The starting design is a 79-residue minibinder modelled with its second and third helices lying against RuvA, a subunit of the bacterial Holliday junction branch migration complex.

Target sequence: MIAALTGRVFSIQADRAVIDVAGVGYEVFLATDSVARLPEVGEEILLHIHTNVREDAITLYGFLEPEAKELFLILKTVSGIGPKLALAMLSGLHVADLCRAITEGDIKTLTTLQGVGRKTAERVCVDLKEKVGHLVQGE

Starting design: QYTREDYERLKEYFYRRYNYYLEKLEEKGIPALYVNKLMDIIKRLEERIKSKKRYTESFYLRSLLVFQRIAEEIERLLQ

Folding the sequences together gives this model.
């Protein structure tokens, strides 16, 4: 499983980048704000990677901070939250804000996220309330 | 091809939209935390303007594209 990539930015799109690692281009899906934070094409970067393996596809999800990858994986443990929804939730709020909303049971804030209805927000809070407090530090 | 003035104008445009969205979300009682992502983009643009780095087309267009995608989500909430 690919857990990290260190390479040069080959190309940037609105929801993904290609990272050149010794001549191999890896397509990596990113949260919207992560795309804005990428260095210029040709510059070096380290991305934390989750390799998502399905019978018909291998997809790489990339994160600039290990805390974002950790929260992504934690979100995926909730029934009804797949990798695309988890990435969308990270695109809507900073890690600390999302974790704070979860620990405080802030359903109103969570339901502002596309694809997160009231039932999903409630399930996230119940399931994760005591599992994300260490990420609230706001870094 | 792009200048500091082009970047300054983009920054002013982003601030106007940010302030508009902040006001409209507040009027509707919708949590304003969603606009924090827009502010991050604005701050990165400010850093680029202050740096010695070139005013590239790539950074300009990427900033605008990402700003617009986040703005579309805010527009969804304001419907």
């Amino acid at each position: 499983m690919i857990a990290a990539l260190t390479g040069r930015v080959f190309s940037i799109q609105a929801d993904r980048a290609v990272i050149d690692v010794a001549g191999v281009g890896y397509e990596v899906f990113l949260a919207t704000d992560s795309v804005a934070r990428l260095p210029e094409v040709g510059e070096e970067i380290l991305l934390h990677i989750h390799t998502n393996v399905r019978e018909d596809a291998i997809t790489l999800y990339g994160f600039l901070e290990p805390e974002a990858k950790e929260l992504f994986l934690i979100l995926k443990t909730v029934s009804g939250i797949g990798p695309k929804l988890a990435l969308a939730m990270l695109s809507g709020l900073h890690v600390a804000d999302l974790c704070r909303a979860i620990t405080e049971g802030d359903i109103k804030t969570l339901t502002t996220l596309q694809g997160v209805g009231r039932k999903t927000a409630e399930r996230v809070c119940v399931d994760l309330k005591e599992k994300v407090g260490h990420l609230v530090q706001g870094e | 091809q792009y200048t500091r003035e082009d970047y300054e104008r983009l920054k002013e445009y982003f601030y106007r939209r940010y302030n508009y969205y902040l006001e409209k979300l507040e009027e509707k009682g919708i949590p304003a935390l969603y606009v924090n992502k827009l502010m991050d983009i604005i701050k990165r643009l400010e850093e680029r303007i202050k740096s010695k780095k070139r005013y590239t087309e790539s950074f300009y267009l990427r900033s605008l594209l990402v700003f617009q995608r986040i703005a579309e989500e805010i527009e969804r909430l304001l419907q």

All structures and outcomes here come from prediction, not from measurement.

On binder helix 2, K37 forms a salt bridge with target D33, while R44 sits near the like-charged target R37. Helix 3 covers target A14, T32, V35 and A36, and the loop before helix 2 meets target K108. Each candidate carries replacements in the parent, the best binder so far.

The R48E/I70T candidate should bind about as well as the parent, which is retained. In the parent, R48 pairs with target E40 and I70 rests on target T32. The candidate cannot be placed reliably, so its apparent tolerance of a reversed charge and a smaller side chain is unexplained.

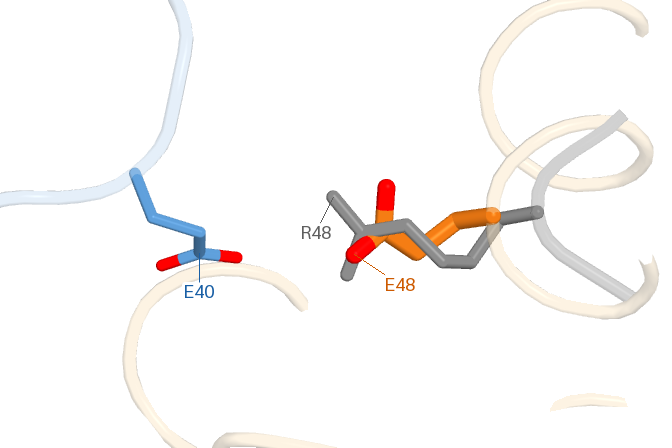
R48E beside target E40, with the old side chain gray, the new one orange and target residues blue. These views use one predicted model apiece and draw its polar contacts as dashes; the text goes by what most predictions agree on, which may be fewer bonds.

With R69I/L77F, the modelled complex seems more loosely bound. The parent's R69 and L77, both on helix 3, touch target A14 and T112 respectively. The new pose is uncertain, and neither replacement can be singled out.

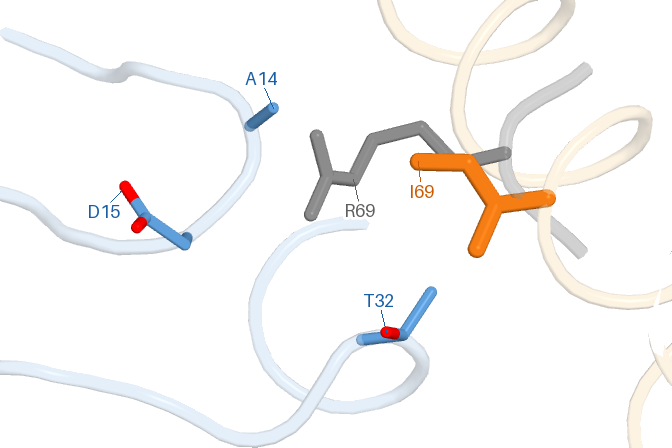
R69I with target A14, D15 and T32.

Computed binding for L38Q is far tighter, and this candidate becomes the parent. On helix 2, L38 has no steady target contact, whereas the glutamine amide hydrogen-bonds to the backbone of target G92. Binder I41 and L45 gain packing against target D33 and A36, and R48 trades its salt bridge for a bond to the target A36 backbone. Although V66 leaves target T32, helix 2 appears to settle more closely.

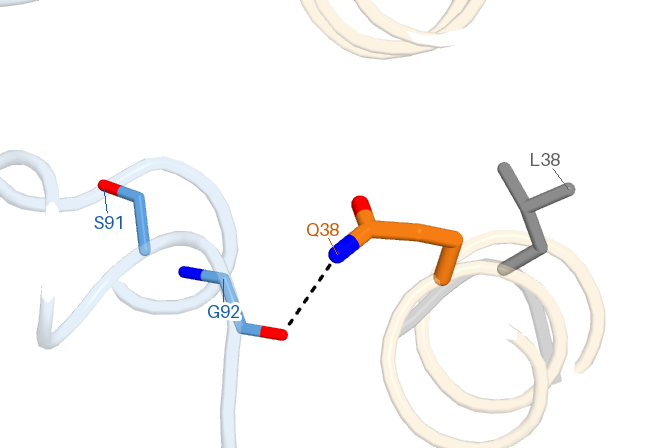
L38Q with target S91 and G92.

For K37R/I70V, predicted binding is far weaker than the parent's. Arginine keeps the salt bridge to target D33 but loses contact with target G92, and the shorter valine only grazes target T32. Binder R62 also leaves target V35. Looser packing may be responsible, though the replacements are not separated.

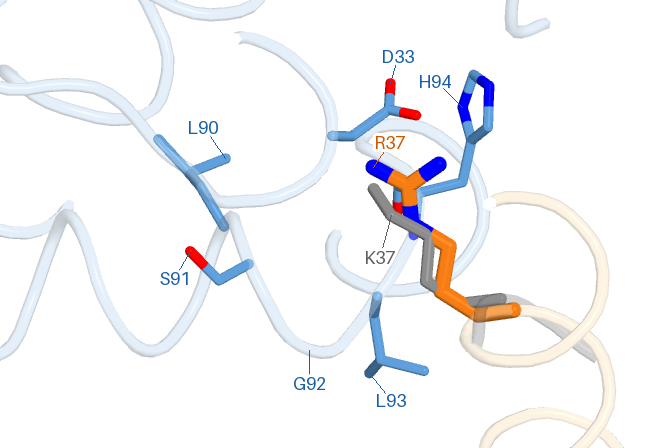
K37R with target D33 and L90 through H94.

The L45K candidate should bind far less tightly than the parent. L45, on helix 2, lies against target A36, a small nonpolar surface that plausibly suits leucine better than a charged side chain. No dependable pose is available to confirm this.

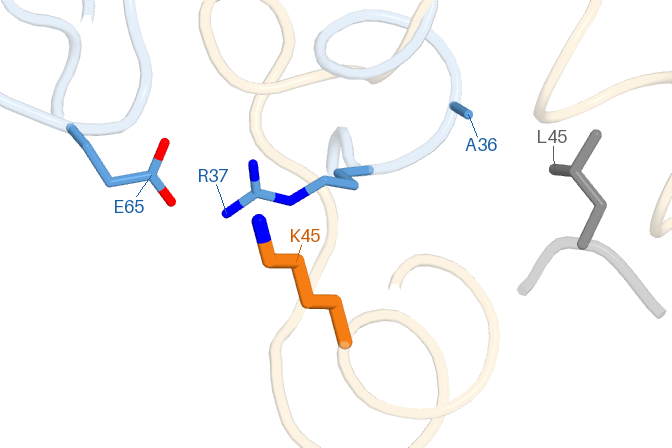
L45K laid onto the parent's pose, with target A36, R37 and E65.

With K11M/L33A, the modelled complex seems more tightly bound, and both replacements are carried forward. Position 11, on helix 1, has no steady target contact with either residue. On helix 2, A33 keeps the contact with target D97 but gives up target T109, and binder P31 loses target T112. These contacts do not explain the gain.

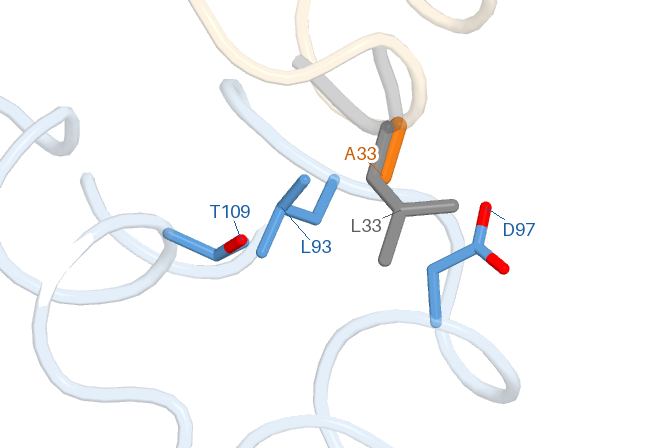
L33A with target L93, D97 and T109.

Computed binding for R48L/R62K is far weaker. Leucine cannot make the hydrogen bonds that R48 donates to the target backbone at A36 and L38. On helix 3, R62 bonds to the backbone of target V35, L38 and P39, while lysine reaches that of A36 and L38. Binder G29 and P31 also release target K108. The arginines may suit this stretch because each can engage several backbone carbonyls.

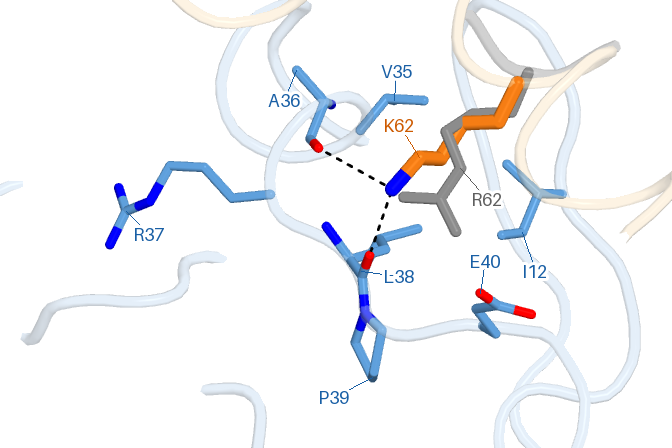
R62K with target I12 and V35 through E40.

For L65E/R76Q, predicted binding is weaker than the parent's. On helix 3, E65 gains a hydrogen bond to the target A14 backbone but loses leucine's packing against target Q13. Q76 keeps neither arginine's bond to the target T112 backbone nor its contact with target Q114. The losses apparently outweigh the new bond.

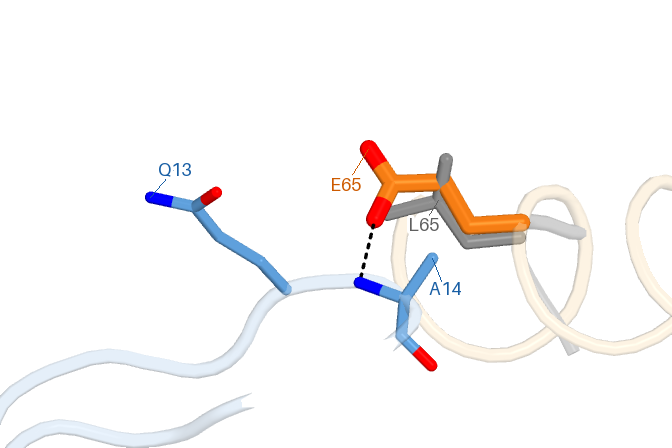
L65E with target Q13 and A14.

The P31K/E73D candidate should bind about as well as the parent and is not adopted. In the loop, lysine preserves proline's contacts with target K108 and T109, although binder G29 loses its backbone hydrogen bond. The shorter D73 scarcely reaches target Q114, suggesting that the glutamate's contact there contributes little.

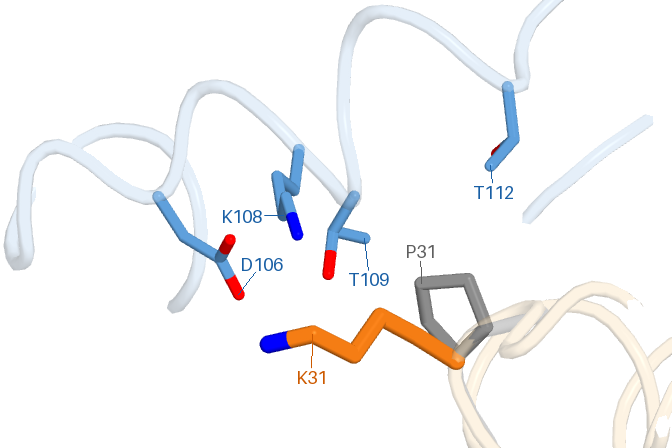
P31K with target D106, K108, T109 and T112.

With Y34H/K52E, the modelled complex seems far more loosely bound. Histidine stays on target T112 but exchanges target G92 for K108, and binder G29 and P31 lose their hold. In the loop after helix 2, K52E turns a salt bridge with target E40 into a meeting of negative charges. Either disturbance could contribute, despite a new salt bridge from binder R54 to target E43.

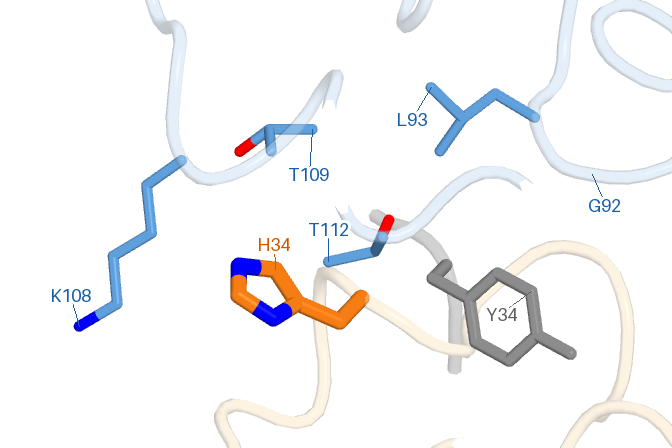
Y34H with target G92, K108 and T112.

Computed binding for K37R/R44I is tighter, making this candidate the parent. Binder R37 keeps the lysine's contacts, including target G92 this time, and adds a hydrogen bond to the target S91 backbone. I44 removes a positive charge beside target R37 and packs against both that residue and target A36. Relief of repulsion is a plausible benefit, though this pair does not isolate it.

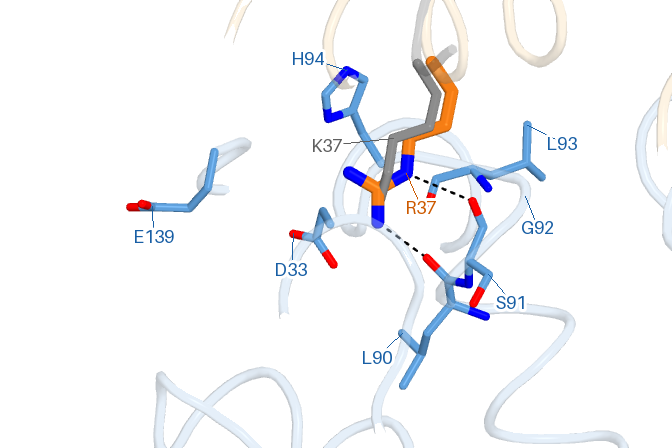
K37R with target D33, L90 through H94, and E139.

For F59R/R69L, predicted binding is far weaker than the parent's. R59 forms a salt bridge with target E40, which phenylalanine hardly touches, but binder K52 and T56 lose their bonds to it. The parent's R69 hydrogen-bonds to target T32 and the backbone of target A14 and L30, whereas leucine merely rests against A14. Losing this polar network is probably costly.

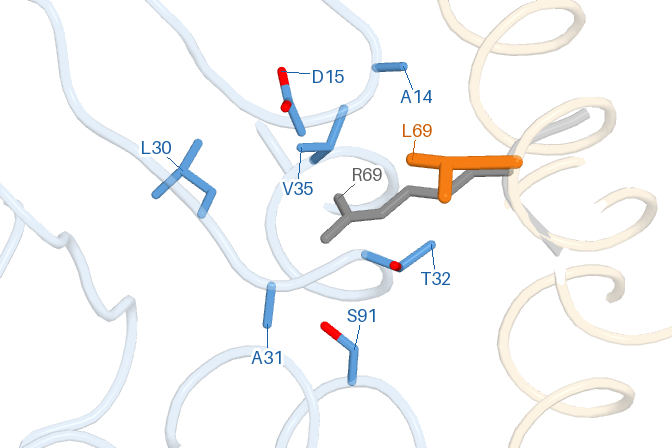
R69L with target A14, D15, L30 and T32.

The A33Q/K52I candidate should bind far less tightly than the parent. Neither new side chain engages the target steadily, so the packing against target D97 and the K52 salt bridge to target E40 disappear. Binder G29 and P31 lose contacts too, and a new pairing of binder R62 with target E40 apparently fails to compensate.

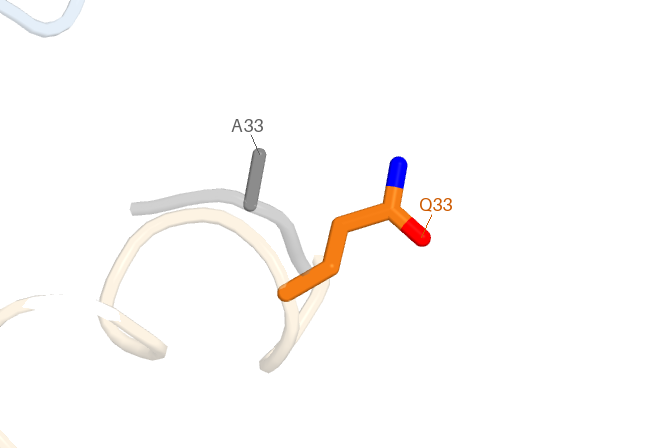
A33Q, with the old binder laid onto the new pose and no target residue near enough to draw.

With L45W/I70G, the modelled complex seems far more loosely bound. Tryptophan may be too bulky for leucine's place against target A36, while glycine removes the side chain that meets target T32 and could destabilize helix 3. Both explanations are tentative because the pose is unresolved.

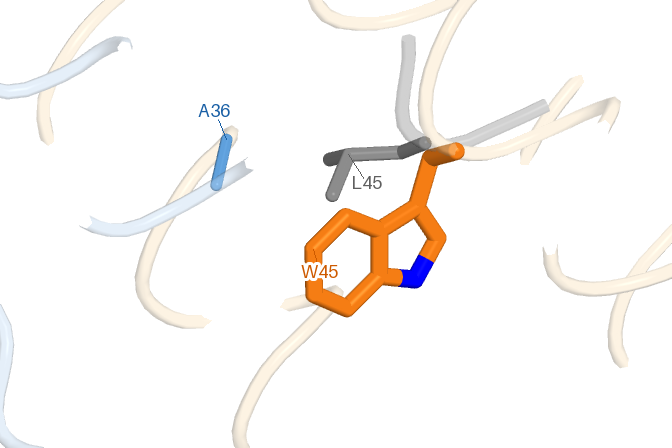
L45W with target A36.

Computed binding for R37I/R62K is far weaker. Isoleucine still lies against target G92, L93 and H94, but cannot supply the salt bridge to target D33 or arginine's bonds to the target backbone. K62 again loses the bonds to target V35 and P39. Packing alone seems a poor substitute for these polar contacts.

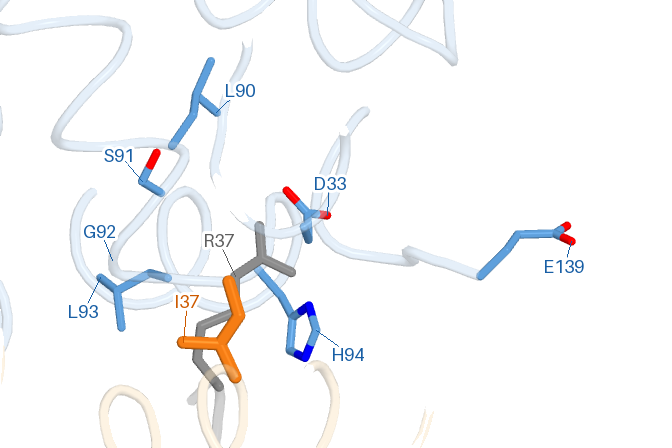
R37I with target D33 and L90 through H94.

For I41L/T56Y, predicted binding is far weaker than the parent's. Leucine touches target T32 and D33 as isoleucine does, while tyrosine loses threonine's hydrogen bond to target E40. Binder Y34, R37 and I70 also shed contacts, suggesting that the altered shapes shift the fit across the interface.

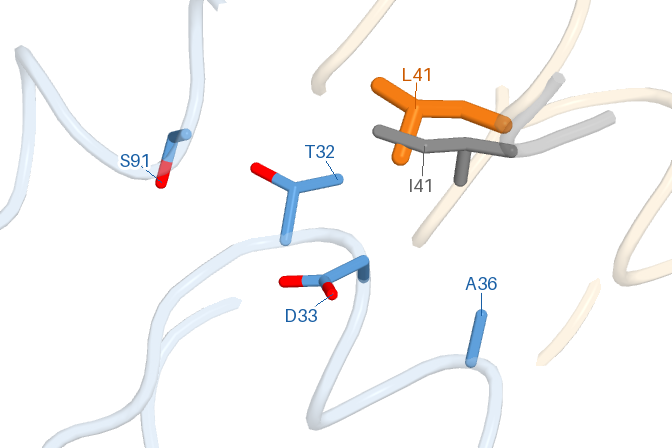
I41L with target T32, D33, A36 and S91.

The I44D/R69L candidate should bind far less tightly than the parent. Despite its complementary charge, aspartate only brushes target R37 and loses isoleucine's contact with target A36. L69 again lacks arginine's hydrogen bonds, so the cost cannot be assigned to position 44 alone.

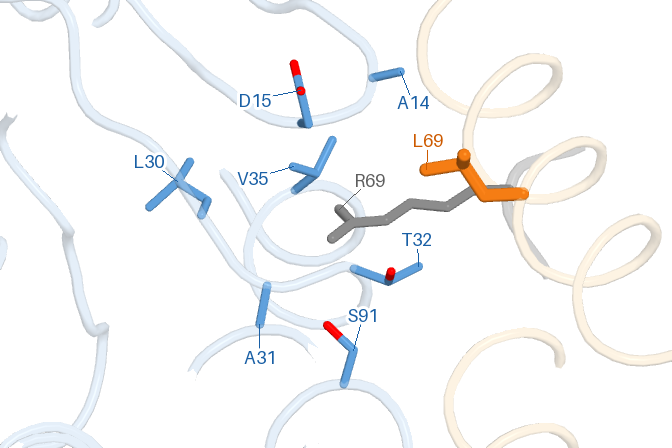
R69L with target A14, D15, L30 and T32.

With Y20K/R37K, the modelled complex seems about as tightly bound, and the parent stays. Position 20, on helix 1, has no lasting target contact before or after. K37 gives up the bond to target S91 but retains the salt bridge and the other backbone bonds. This suggests that R44I supplies much of the earlier K37R/R44I gain.

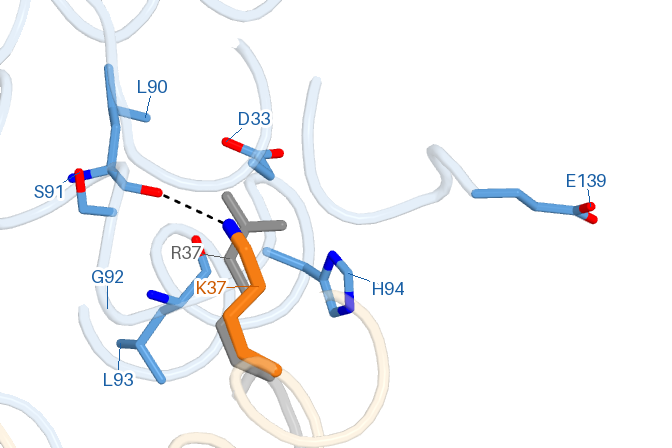
R37K with target D33 and L90 through H94.

The best design overall is K11M/L33A/K37R/L38Q/R44I. It has a confidently modelled interface and is predicted to bind far more tightly than the starting design.

Final sequence: QYTREDYERLMEYFYRRYNYYLEKLEEKGIPAAYVNRQMDIIKILEERIKSKKRYTESFYLRSLLVFQRIAEEIERLLQ

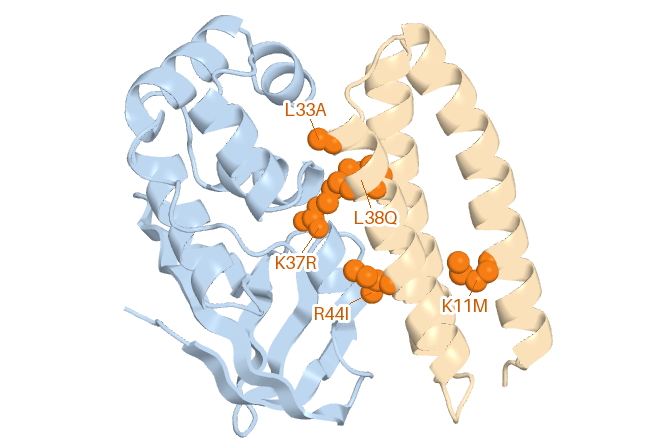
The final complex, with the target pale blue, the binder pale orange and side chains that differ from the start as orange spheres.

Against RuvA, the predictions favor a helix 2 with lysine or arginine at position 37, pairing with target D33 and bonding to the target backbone at L90 and L93. They also favor glutamine at 38, the only gain isolated by a single replacement, although its bond to target G92 is not among the final contacts. Aliphatic I41, I44 and L45 suit the target surface from T32 to R37. Around that patch, the favored binders keep R48, R62, R69 and R76 to donate hydrogen bonds to the target backbone, K52 and T56 to engage target E40, and A33, Y34 and I70 for packing.

Most of these preferences rest on paired replacements and remain inferences. The predictions argue most directly against lysine at binder position 45. They also disfavor a positive charge at 44, an acidic or nonpolar residue at 52, and nonpolar residues in place of the hydrogen-bond donors at 37, 48 and 69.